Mutating a nanobody against a flax B3 domain-containing protein

The target is a B3 domain-containing protein from Linum tenue, possibly a single domain of it.

Target sequence: MVVEEEEEREVAWTIRKVLTKSDTNDCSRLLIANDLARQHVFPYLTAEAAERVESGGCKAEGAADVVVWDVDTGSEHRLQFRRWNSTRGYVFNNEWTGGFVRRRELKEGDEVGLCFDGRRGRFVFSVLKRAAN

Starting nanobody, numbered sequentially: QVQLQESGGGLVQAGGSLRLSCAASGIEIGYNDLAWYRQTPGKQRERIAIIRDDGRIEYVDSVKGRFTISRDDAKNTMYLQMNSLIPEDTAVYYCNLAYDLGPGTINFWGRGTQVTVSS

In silico complex, binder last:
């Protein structure tokens, strides 16, 4: 008996987003919907980091440092996770533009995925689908 | 870039031995399932040996007692020792790393190395 398919990549991505214009321009952040952040980011922060994010607003101490491994390139990057103004959304920022948008040539309409790797204690990132050129 | 690169393939006479290596870069092999597959033309890839992340090892019957899978985490490399080779072992051999994310798995594959066993 031969196993025909071993690829299970599509089941891994708990956060999927089709990038918007503001995710790829000079806003320098990836916006994450409130429910996705609470379900798929907050559980993996320390209690202290989660409290900082909820209470800190736009101040420097209001962010959690996160490590993100880009599985497509095999490279590790550091971002910050913080509350985004009064809209109750959250963002990954601090090196989002340089570390991902410019490096990976991300554009509006590209779909990206993130999930947390509990064995290695870091998020994992991939470009799941490129927008048509 | 994540890469798996096989080496050690080639032409060998029946009864001979080969040792295949699979070097990983851009990813650490630790805490992952590691496997060797082989493929003959016109057939699907067959998993012939696996070492699980907990250390358990399984082989298909056709290679038991002849092939040994192993790993060296310090060198980030997996091995397949192939003894008592027979012409039926002729195939392209691929290494595989199954990266476990908990809810799902990402599979990485090498490009393959040819093993040819002549009678």
């Amino acid at each position: 008996m031969v196993v025909e398919e071993e690829e299970e990549r599509e089941v891994a991505w708990t956060i999927r987003k089709v990038l918007t214009k503001s995710d790829t321009n000079d806003c320098s952040r990836l916006l994450i919907a409130n429910d996705l952040a609470r379900q798929h980011v907050f559980p993996y922060l320390t209690a202290e980091a989660a409290e900082r994010v909820e209470s800190g607003g736009c101040k420097a101490e209001g962010a959690a440092d996160v490590v993100v491994w880009d599985v497509d390139t095999g490279s590790e990057h550091r971002l910050q996770f913080r509350r985004w103004n009064s809209t109750r959304g959250y963002v990954f920022n601090n090196e989002w533009t340089g570390g991902f948008v410019r490096r990976r040539e991300l554009k509006e309409g590209d779909e990206v995925g993130l999930c947390f790797d509990g064995r290695r204690g870091r998020f994992v990132f991939s470009v799941l689908k490129r927008a048509a050129n | 870039q994540v890469q798996l690169q096989e080496s050690g393939g080639g032409l060998v006479q029946a009864g001979g031995s080969l040792r295949l290596s699979c070097a990983a870069s851009g990813i650490e092999i630790g805490y992952n399932d590691l496997a060797w597959y082989r493929q003959t033309p016109g057939k699907q890839r067959e998993r012939i040996a696996i070492i699980r992340d907990d250390g358990r090892i399984e082989y298909v019957d056709s290679v038991k007692g002849r092939f040994t899978i192993s790993r060296d985490d310090a060198k980030n490399t997996m091995y397949l020792q192939m003894n008592s080779l027979i012409p039926e072992d002729t195939a392209v051999y691929y290494c595989n790393l199954a990266y476990d994310l908990g809810p799902g798995t990402i599979n990485f594959w090498g490009r393959g190395t040819q093993v040819t066993v002549s009678s």

All structures and mutation effects described here come from computational prediction rather than measurement.

1. The first design carries Ile106Gln/Asn107Lys in the nanobody's CDR3. Ile106 rests against target Trp13 and Val71, while Asn107 only grazes target Glu7 and Glu8. It ranks lower than the starting nanobody, which remains the baseline. No reliable pose emerges. A polar glutamine may suit that hydrophobic patch poorly, though either mutation could be responsible.

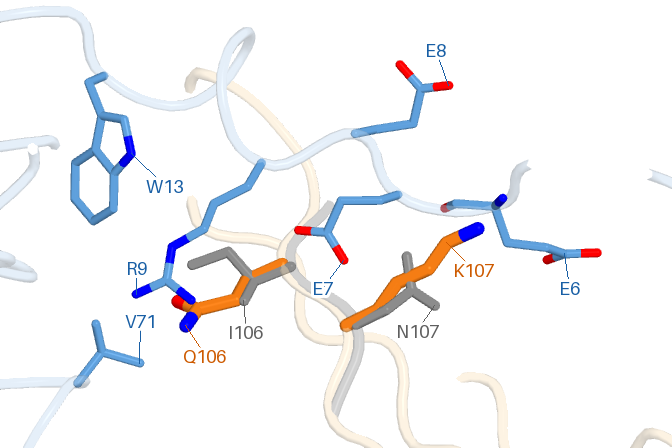
Ile106Gln/Asn107Lys overlaid on the baseline pose, with old side chains gray, new ones orange, and target residues including Glu7, Glu8, Trp13 and Val71 blue. Each close-up shows one of several predicted models, with close polar atoms joined by dashes; the discussion ignores those that don't recur across predictions.

2. Gly30Glu/Phe108Met changes a CDR1 glycine that brushes target Arg120 and a CDR3 ring lying against target Val71. Predicted affinity is lower, and the baseline stands. The binding geometry is uncertain, so loss of the ring's packing is only a possible cause.

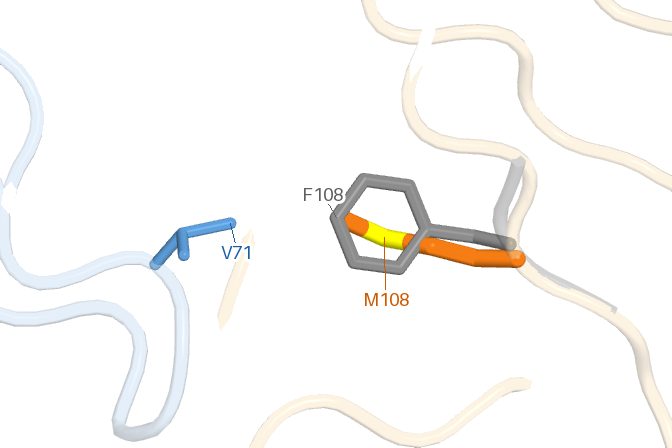
Phe108Met beside target Val71.

3. Gly26Gln/Leu101Ile alters a CDR1 glycine close to target Trp69 and Gly74, and a CDR3 leucine contacting target Cys115, Asp117 and Val124. The pair is predicted to be neutral and is not kept. Ile101 preserves the leucine's contacts and adds target Val11, while Gln26 makes only glancing contact. Another branched hydrophobic residue seems acceptable at 101.

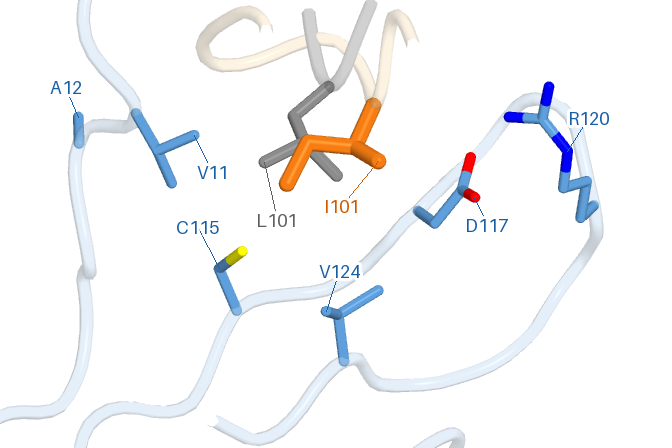
Leu101Ile among target Val11, Cys115, Asp117 and Val124.

4. Asp100Glu/Pro103Thr replaces two CDR3 residues: Asp100 forms a salt bridge with target Arg119, and Pro103 scarcely reaches target Ala12. The design ranks higher and becomes the baseline. Glu100 trades the bridge for a backbone hydrogen bond to target Arg120, while Thr103 nestles against Ala12 and hydrogen-bonds to its backbone. Threonine offers a backbone NH and a hydroxyl that proline lacks, a plausible advantage, although its effect is not isolated.

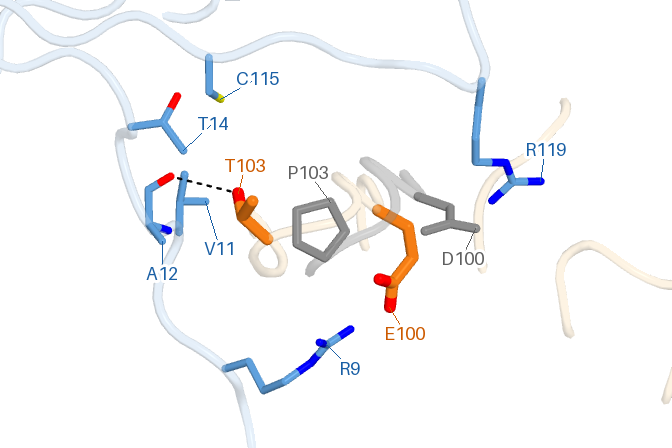
Asp100Glu/Pro103Thr with target Val11, Ala12 and Arg119.

5. Tyr99Phe/Glu100Asp removes a CDR3 hydroxyl and restores the original aspartate. Tyr99 lies against target Trp69 and Arg120 and hydrogen-bonds to target Asp117 and Arg122; the Glu100 backbone bonds to Arg120. The combination is predicted to be deleterious and is dropped. It yields no dependable pose. Phenylalanine cannot make the hydroxyl's bonds, but the reversion may also contribute.

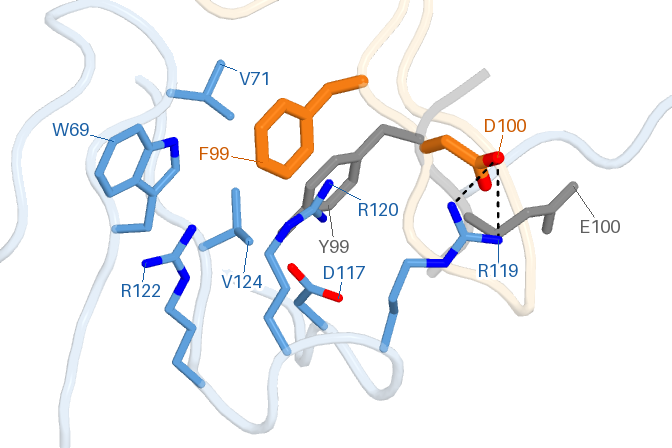
Tyr99Phe/Glu100Asp near target Trp69, Asp117, Arg120 and Arg122.

6. Thr105Asp changes a CDR3 residue whose backbone pairs with that of target Arg9. This design ranks lower, leaving the baseline unchanged. Asp105 keeps the backbone bond and adds a salt bridge to Arg9, and binder Glu100 gains one to target Arg119. These apparently favorable contacts do not explain the result.

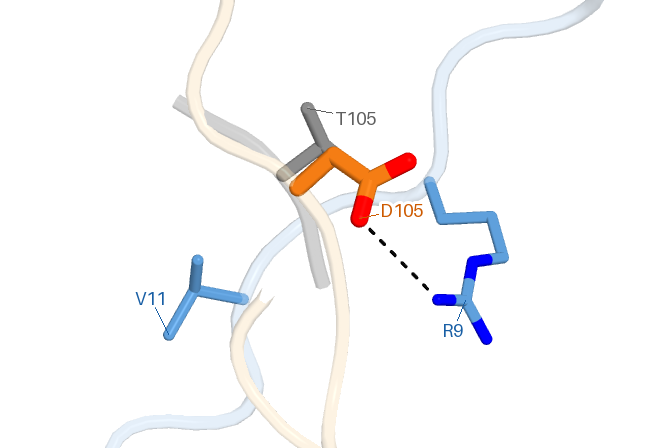
Thr105Asp with target Arg9 and Val11.

7. Ala98Arg puts a long, positive side chain at a CDR3 position with no consistent target contact. Predicted affinity is about the same, so the baseline keeps alanine. Arg98 only skims target Glu6 and Glu8, perhaps too loosely for the opposite charges to matter.

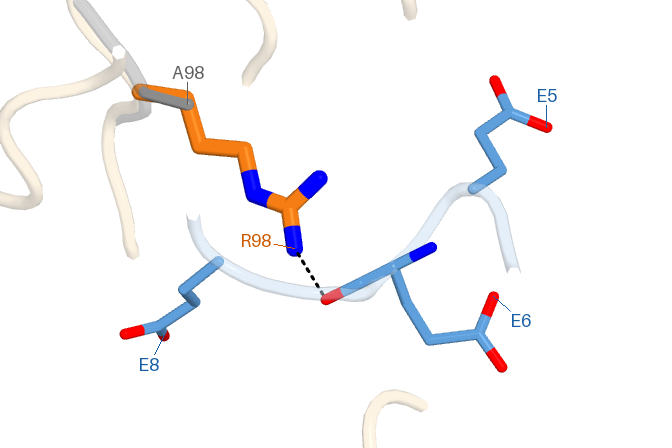
Ala98Arg near target Glu5, Glu6 and Glu8.

8. Tyr31Trp/Thr103Trp introduces two bulky rings. In CDR1, the Tyr31 backbone hydrogen-bonds to target Arg119 and Arg120, while in CDR3, Thr103 bonds to target Ala12. The design ranks lower and is set aside. Trp31 retains the backbone bonds, whereas Trp103 lies against target Val11, Ala12 and Cys115 without threonine's hydrogen bonds. The added packing may not repay that loss, though Trp31 could also carry a cost.

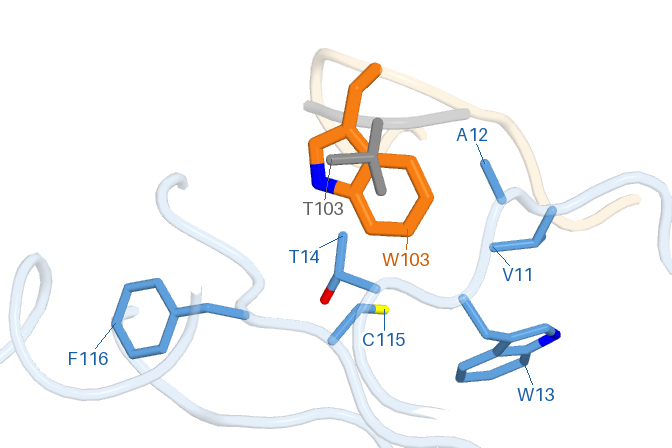
Thr103Trp near target Val11, Ala12 and Cys115, with the baseline overlaid on the new pose.

9. Tyr59Leu/Leu101Asn changes a CDR2 tyrosine with no lasting target contact and the leucine now touching target Val11, Asp117 and Val124. Predicted affinity is far lower, and neither mutation is kept. The nanobody cannot be placed with confidence. Since isoleucine is tolerated at 101, a polar amide between the target's valines is the likelier cause, but an effect of Tyr59Leu is not excluded.

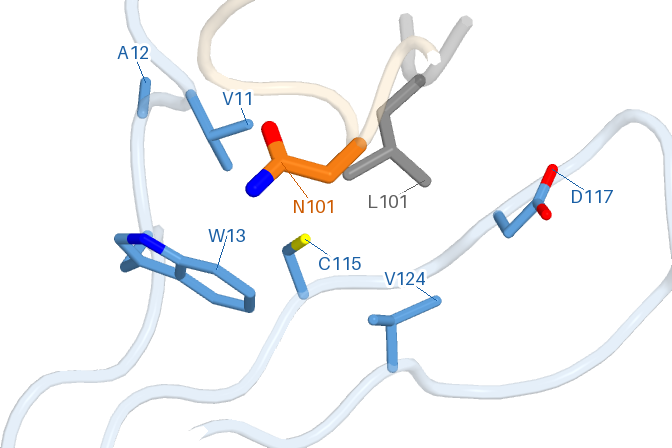
Leu101Asn overlaid on the baseline pose, among target Val11, Cys115, Asp117 and Val124.

10. Asn32Asp/Asn107Arg gives charges to a CDR1 residue hydrogen-bonded to target Arg120 and a CDR3 residue lightly touching target Glu8. The pair is predicted to be beneficial and joins the baseline. Asp32 forms a salt bridge with Arg120, and Arg107 forms one with target Glu6. Nearby contacts rearrange, with binder Tyr99 losing its bond to target Arg122. Both new charges meet opposite ones, which probably helps, though their shares cannot be separated.

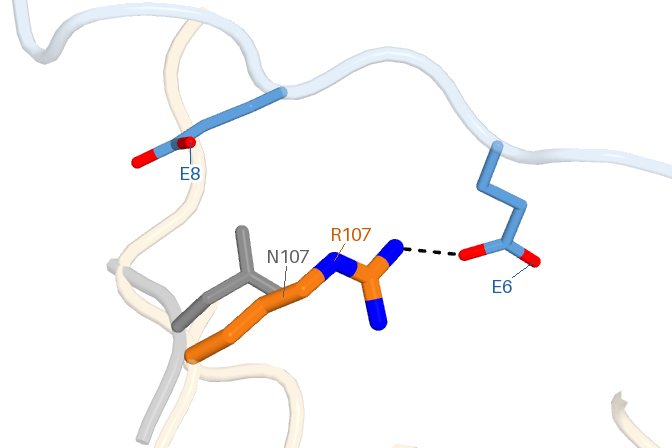
Asn107Arg with target Glu6 and Glu8.

11. Asp32Gln/Thr103Trp replaces the aspartate paired with target Arg120 and the threonine whose backbone now bonds to target Arg9. The design ranks about level with the baseline and is not adopted. The nanobody shifts: Gln32 bonds to the backbone of target Val71, and Trp103 contacts target Val11 and Ala12 while bonding to the backbone of target Phe116. Binder Val2 and Ile27 leave target Trp69, so gains and losses may cancel.

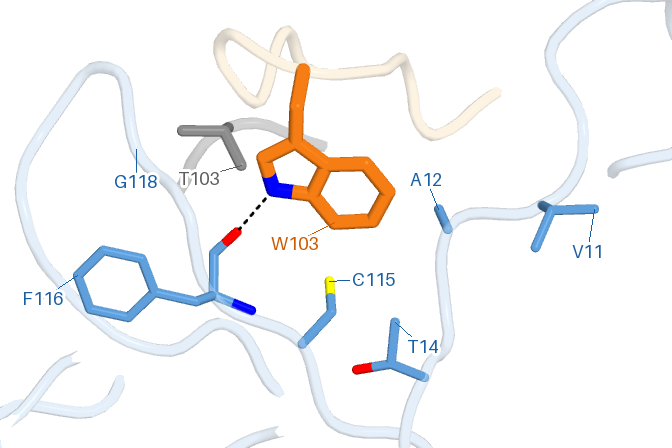
Thr103Trp near target Val11, Ala12 and Phe116, with the baseline overlaid on the new pose.

12. Gly26Lys adds a side chain where CDR1 just grazes target Trp69 and Gly74. Predicted affinity is higher, making this the baseline. Lys26 settles against Gly74, which may account for the gain. The picture is mixed elsewhere: binder Arg107 switches its salt bridge from target Glu6 to Glu8, and binder Arg47 and Arg52 lose theirs with Glu6.

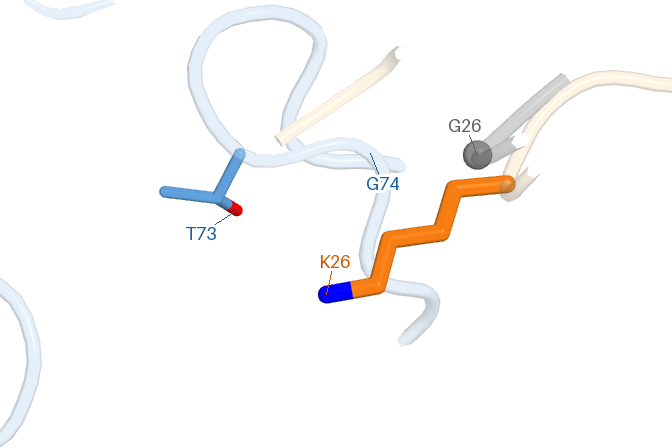
Gly26Lys beside target Thr73 and Gly74.

13. Asp32Leu/Asp53Asn removes negative charges in CDR1 and CDR2 that pair with target Arg120 and Arg119, respectively. The change is predicted to be deleterious and is discarded. In a shifted pose, both new residues make only faint contact, and binder Gln1, Val2 and Lys26 lose contacts. Since a design lacking Asp32 but retaining Asp53 holds level, the cost may lie in losing Asp53 or both charges, or in leucine itself.

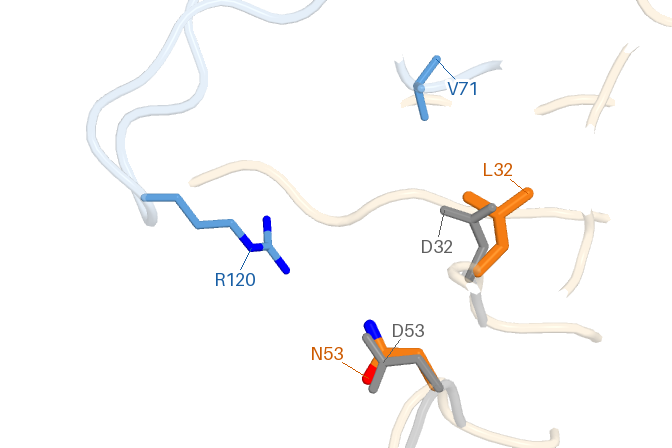
Asp32Leu/Asp53Asn near target Val71 and Arg120, with the baseline overlaid on the new pose.

14. Tyr31Asn/Ile106Gly shrinks two side chains: Tyr31 leans on target Arg119 and Arg120, and Ile106 on target Val11 and Val71. The design ranks far lower, so the baseline holds. No trustworthy pose is found. Lost packing at either site could be responsible, and glycine may also loosen CDR3.

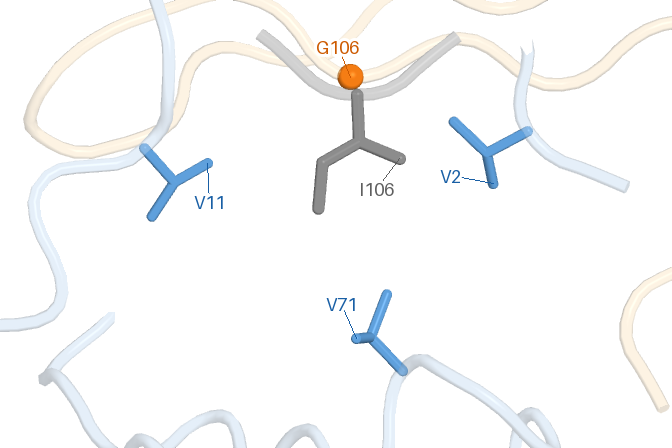
Ile106Gly overlaid on the baseline pose, near target Val11 and Val71.

15. Ala98Arg/Thr105Asp combines the mutations from designs 6 and 7. Ala98 still lacks a stable contact, and Thr105 still pairs with the backbone of target Arg9. The design ranks higher, and both mutations are kept. Arg98 now rests on target Glu6, while Asp105 keeps the backbone bond despite lying near the like charge of target Glu8. In the nanobody framework, Tyr37 and Arg47 gain contact with target Glu5, and Arg47 regains its bridge to Glu6. Closer engagement of this acidic stretch may explain the gain. Because the baseline has changed since the single mutations, it could reflect either their pairing or their new surroundings.

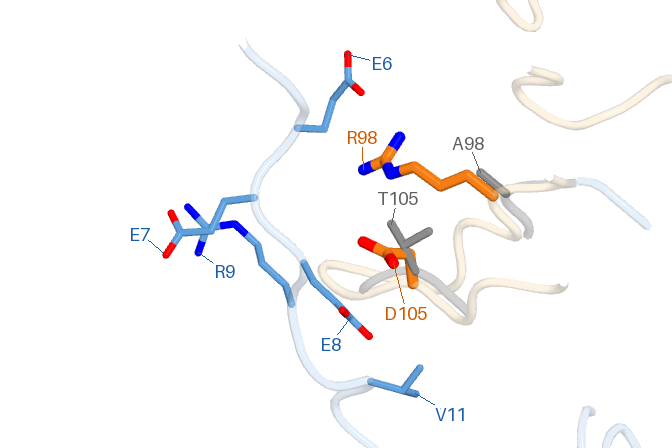
Ala98Arg/Thr105Asp with target Glu6, Glu8 and Arg9.

Design 15 is the best overall, ranking far higher than the start, with a confidently predicted interface. It carries Gly26Lys/Asn32Asp/Ala98Arg/Asp100Glu/Pro103Thr/Thr105Asp/Asn107Arg.

Final sequence: QVQLQESGGGLVQAGGSLRLSCAASKIEIGYDDLAWYRQTPGKQRERIAIIRDDGRIEYVDSVKGRFTISRDDAKNTMYLQMNSLIPEDTAVYYCNLRYELGTGDIRFWGRGTQVTVSS

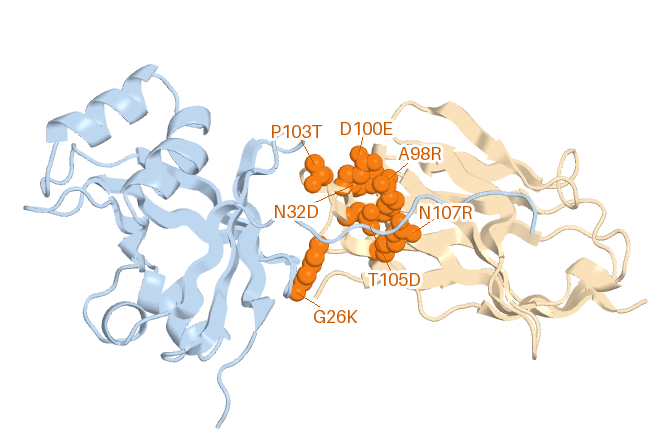
The final complex, with the target pale blue, the nanobody pale orange, and side chains that differ from the start as orange spheres.

The predictions favor a binder whose CDR3 covers the target's hydrophobic residues. That means a branched hydrophobic side chain at 101 against target Val11, Cys115 and Val124, isoleucine at 106 against target Val11 and Val71, and tyrosine at 99, whose ring meets target Trp69 and whose hydroxyl can bond to target Asp117. Lysine is favored over glycine at binder position 26, and Glu100 with Thr103 over the original pair.

Around this core, the predictions favor complementary charge. Binder Asp32, Asp53 and Glu100, along with the ring of Tyr31, face target Arg119 and Arg120. Binder arginines at 47, 52, 98 and 107 face the target's acidic N-terminal stretch.

Designs with polar residues or glycine in place of Leu101 or Ile106 are disfavored, as are those replacing Tyr31, Tyr99 or Phe108 or neutralizing both Asp32 and Asp53, although all this evidence comes from paired mutations. An extra salt bridge does not guarantee higher predicted affinity, and Arg98 and Asp105 are favored only as tested together on the later baseline.